Student: What is the target, and where does the binder sit?

Tutor: It is the gamma subunit of sarcosine oxidase, or possibly one domain of it. An 84-residue helical minibinder lies across a site made of strands, loops and a short stretch of helix. All structures and binding outcomes here are computed, not measured.

Student: These are the starting sequences.

Target: MADGSNMAGFEMAAYDCSILQLEGWDGAMAQFEVVLNRMLGGPLPNKVGDTARHDDELVIRIAPRRFWLLCDGPPPVLDIDAELGCALQLGEGRIRLRLSGRGLKQVLERCVAADWETLGDGRAVQTGLDRMPVLLLRRSGFECDLLVPRSLSKGLMEWIADASAAAT

Binder: MLSSRDKQAELRGYLREIDEIFDRFPGNFRLKSQSFLKLLEKIPNKDIRDAAAEYFVDEMDFRFLDIDEEEKERLKAEVEERLR

How do they meet?

Tutor: The binder's helix 2 covers target W25, C86 and L88. Helix 3 lies against target L90, R66 and P133, with binder D58 and D61 forming salt bridges to target R94. Each edit changes the binder and is compared with the best design so far.

Student: What does F29H do?

Tutor: It gives a large predicted loss. F29, in helix 2, only grazes target E23, W25, R65 and R66, yet histidine leaves the binder without a reliable placement. Such light contacts don't explain the result.

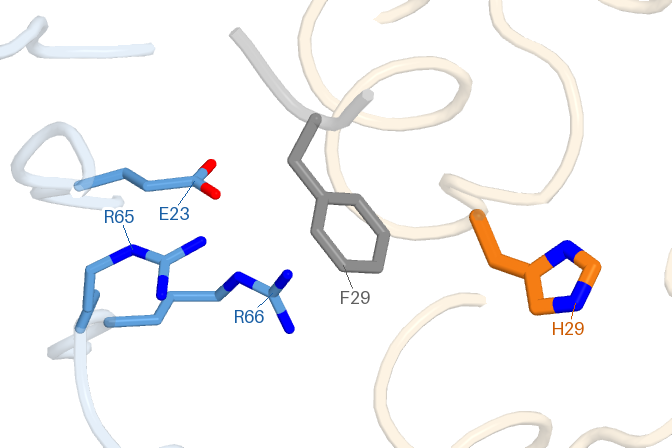
F29H overlaid on the earlier pose near target E23, R65 and R66, with the old side chain gray, the new one orange and target residues blue. Only one of the repeated predictions is pictured each time, with dashes for its possible hydrogen bonds; the description keeps to bonds found in a majority of the models.

Student: And R30L, next door?

Tutor: Predicted binding is much weaker, and the pose becomes uncertain. R30 rests against target W25 and forms a salt bridge with E83. Leucine cannot supply that charge pairing, which may be the cause.

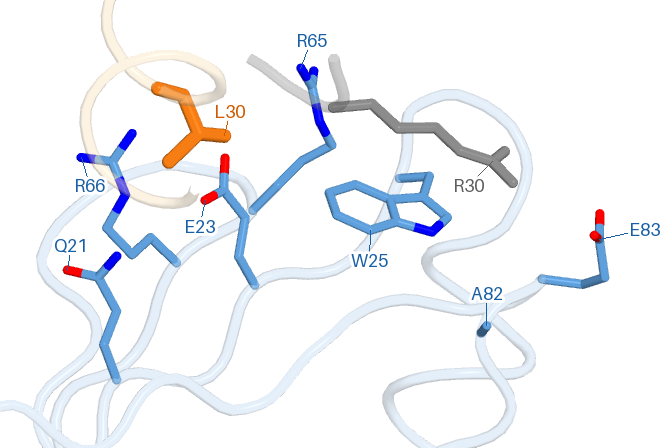
R30L overlaid on the earlier pose, with target W25 and E83.

Student: What about M60W, in helix 3?

Tutor: It ranks lower. Methionine lies against target R66, whereas tryptophan yields no dependable complex. A bulky, rigid ring may fit poorly there.

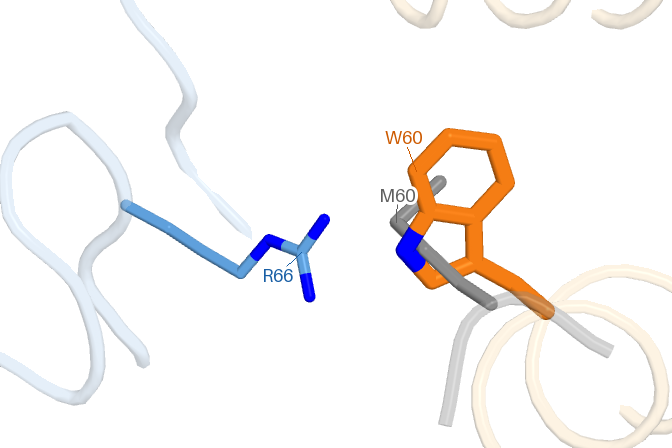
M60W beside target R66.

Student: How does F29L fare?

Tutor: It is predicted to be strongly deleterious, again with no trustworthy pose. Since both polar histidine and nonpolar leucine fall short, the phenyl ring's size and shape may matter, perhaps for the binder's own packing.

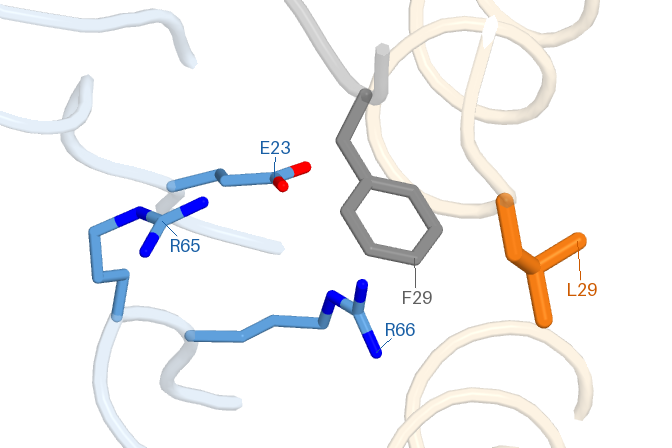
F29L overlaid on the earlier pose near target E23, R65 and R66.

Student: And R74M, in helix 4?

Tutor: That is a large predicted loss. R74 has no persistent contact with the target, yet methionine leaves the docking unresolved. The interface contacts offer no explanation.

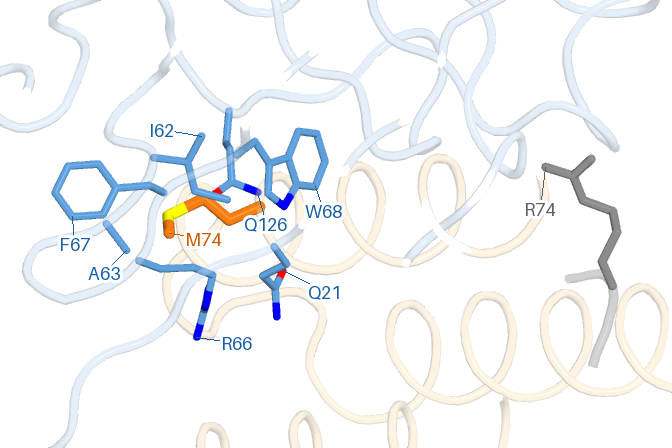
R74M overlaid on the earlier pose, with target residues including R66, W68 and Q126.

Student: What happens with M60Q?

Tutor: It brings a large predicted gain and becomes the best design so far. Glutamine still lies against target R66 and adds a hydrogen bond to Q21, so a polar tip on a similarly slender chain seems to suit this spot. Elsewhere, binder I67 and E71 engage target R131, and binder L75 meets target L152.

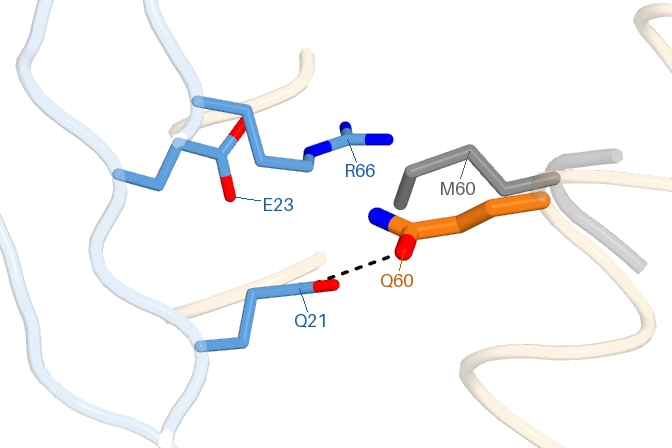
M60Q with target Q21, E23 and R66.

Student: What does I67Y do on that background?

Tutor: It is predicted to improve binding, and is carried forward with M60Q. In the loop after helix 3, isoleucine leans on target R131. Tyrosine keeps that contact and also hydrogen-bonds to the R131 backbone, plausibly because it offers both a broad ring and a hydroxyl.

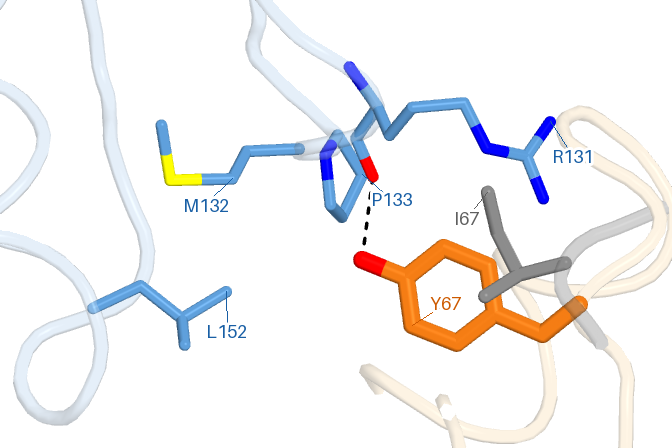
I67Y with target R131, M132 and P133.

Student: How about R82Y?

Tutor: It ranks far lower. R82, in helix 4, sits against target R150 despite their like charges. Tyrosine hydrogen-bonds to R150 and touches S151, but binder E54 loses its bond to the R150 backbone and its packing against S151, and binder Q60 loses its bond to target Q21. Those distant costs may outweigh the local improvement.

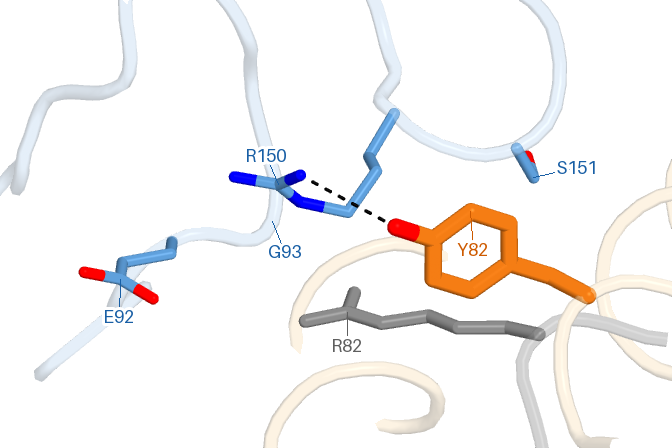
R82Y with target R150 and S151.

Student: And D58R, in helix 3?

Tutor: Predicted binding is weaker. The salt bridge to target R94 gives way to contact with P133, and binder E54 loses its hydrogen bonds to target R150 and S151. New contacts, including a salt bridge from binder K46 to target E92, apparently don't compensate. A positive charge near R94 may shift the helix.

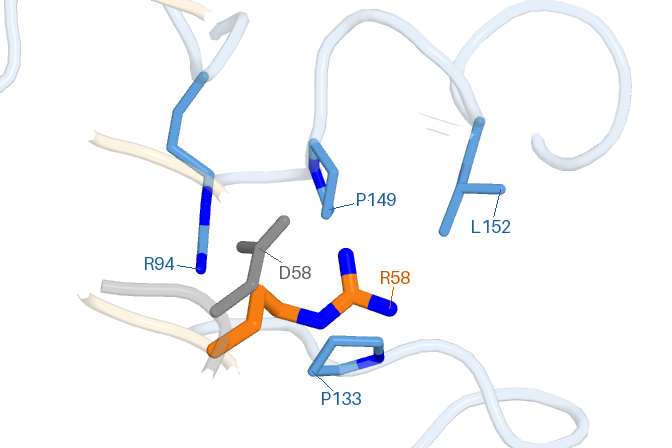
D58R with target R94, P133 and P149.

Student: What comes of E71M?

Tutor: It is predicted to impair binding. E71, in helix 4, forms a salt bridge with target R131. Methionine merely touches that arginine, and binder Y67 loses its hold on it too. The acid may help position R131 for its neighbors.

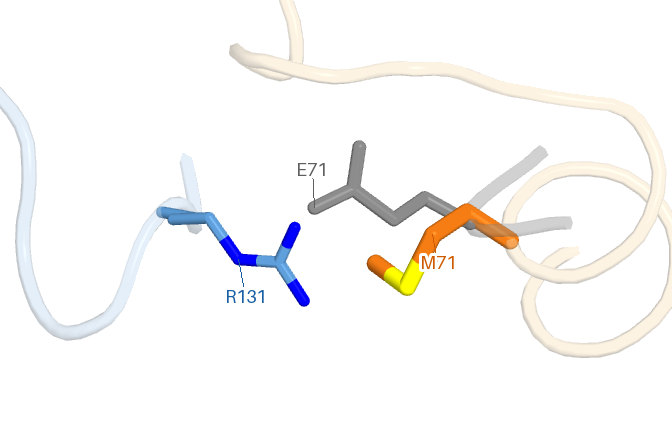
E71M beside target R131.

Student: And L65W, at the end of helix 3?

Tutor: That is predicted to be neutral and is not kept. Leucine contacts target P133, with its backbone hydrogen-bonded to R131. Tryptophan instead spreads over T127, G128 and R131, seemingly an even trade.

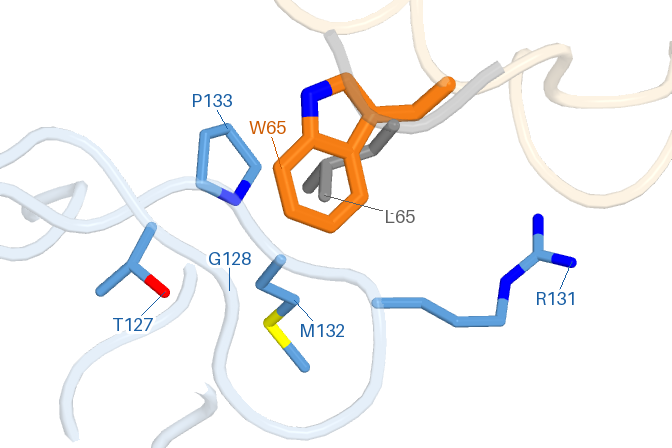
L65W with target T127, G128, R131 and P133.

Student: What does Q60D do?

Tutor: It causes a large predicted loss. Aspartate forms a salt bridge with target R66 but gives up the bond to Q21. Binder S33 and Q34 also leave target W25, and binder E54 loses its bond to the target R150 backbone. Taken with methionine and tryptophan, this suggests the position favors glutamine's combination of reach and uncharged polarity.

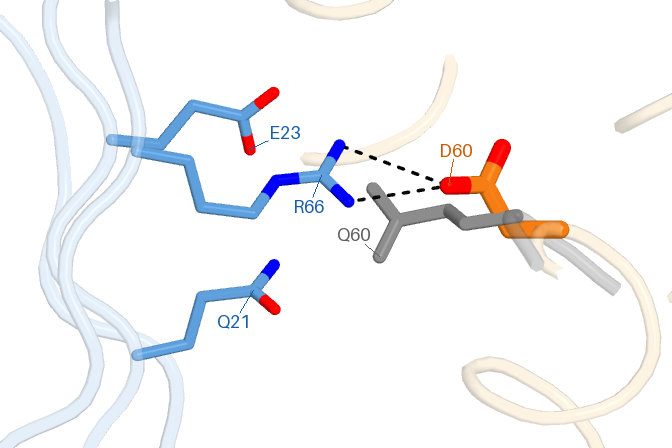
Q60D with target Q21, E23 and R66.

Student: How does S33N do, in helix 2?

Tutor: It ranks higher and joins M60Q/I67Y in the best design so far. Serine hydrogen-bonds to target E23 and touches W25. Asparagine drops that bond but contacts both W25 and C86, while binder D58 gains contact with target P149. The somewhat larger side chain may fill the space better.

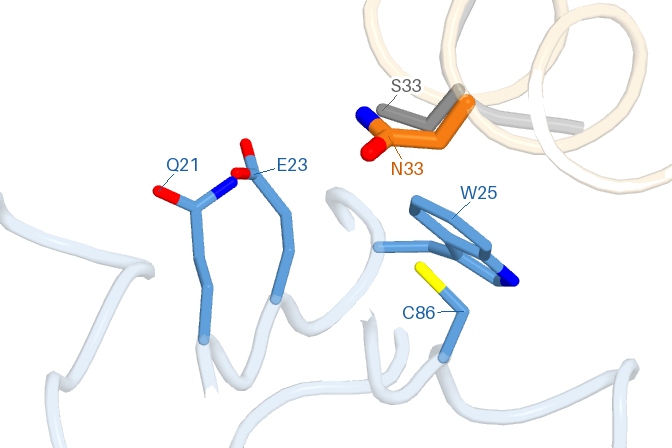
S33N with target E23, W25 and C86.

Student: What about D58F?

Tutor: Predicted binding is about the same, so aspartate stays. Phenylalanine gives up the salt bridge to target R94 and lies across P133, P149 and L152, while binder L65 loses contact with target M132 and P133. Nonpolar packing can apparently stand in for the charge pair, which the positively charged arginine did not manage.

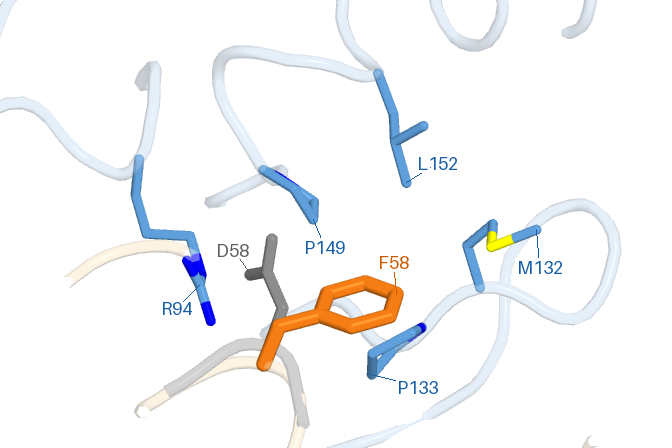
D58F with target R94, P133, P149 and L152.

Student: And E78S, in helix 4?

Tutor: It is predicted to be neutral, and glutamate is retained. E78 touches target S151 and L152, whereas serine reaches only S151. Binder F64 gains contact with target P133, and binder E54 loses its bond to the target R150 backbone. Neither length nor charge seems essential at 78.

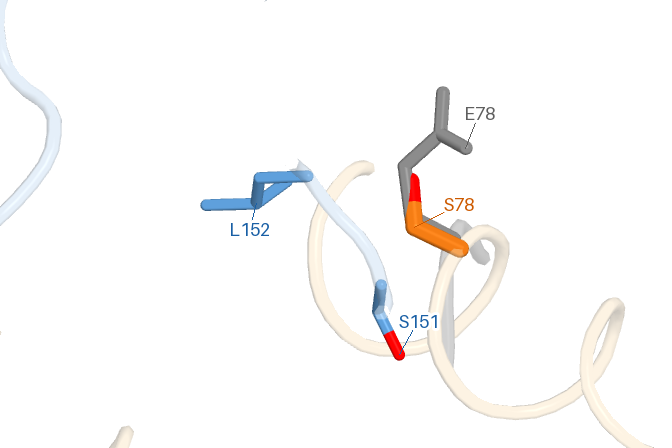
E78S with target S151 and L152.

Student: What happens with Q34Y?

Tutor: Predicted binding is far weaker. Glutamine, in helix 2, rests on target W25, but tyrosine finds no lasting contact. Binder N33 picks up target E23 and L88, yet binder L37, D58 and E78 lose contact with target C86, P149 and S151, respectively. Binder D50 also nears the like-charged target E92. The ring may unsettle how the whole binder sits.

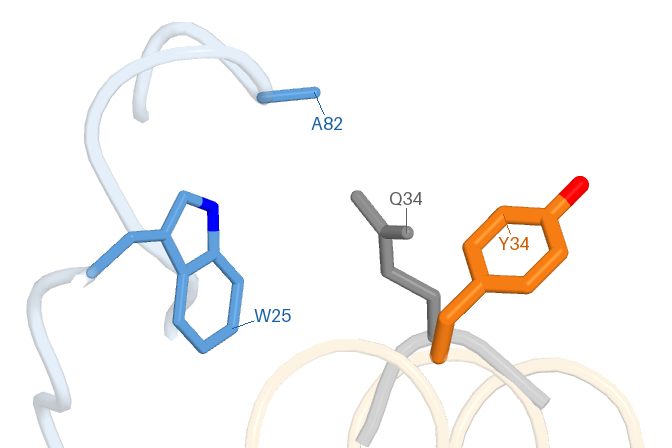
Q34Y with target W25 and A82.

Student: Which design is best overall?

Tutor: S33N/M60Q/I67Y ranks far higher than the start and has a confidently predicted interface, although the Y67 contacts seen earlier are not evident in it.

Final binder: MLSSRDKQAELRGYLREIDEIFDRFPGNFRLKNQSFLKLLEKIPNKDIRDAAAEYFVDEQDFRFLDYDEEEKERLKAEVEERLR

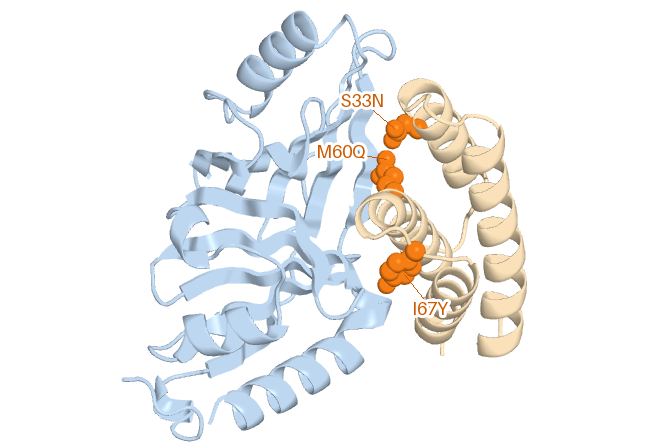
The whole final complex, with the target pale blue, the binder pale orange and the changed side chains as orange spheres.

Student: So what does this target want from a binder?

Tutor: In helix 2, the predictions favor phenylalanine at 29, arginine at 30 to pair with target E83, and modest amides at 33 and 34 against target W25. Nonpolar binder residues F36, L37, F56 and V57 cover target C86, L88 and L90, though they were not varied.

In helix 3, the clearest preference is glutamine at 60, reaching target Q21. Binder E54 and D61, also unvaried, supply polar contacts to target R150, S151, R94 and Q126. Farther along, the predictions favor tyrosine at 67 and an acid at 71 near target R131. Position 58 tolerates phenylalanine, 65 tryptophan and 78 serine, without gain.

They argue against arginine at 58, tryptophan or aspartate at 60, and tyrosine at 34 or 82. They also caution against replacing F29 or R74 just because these make little contact, and against adding a local bond at the expense of the wider interface.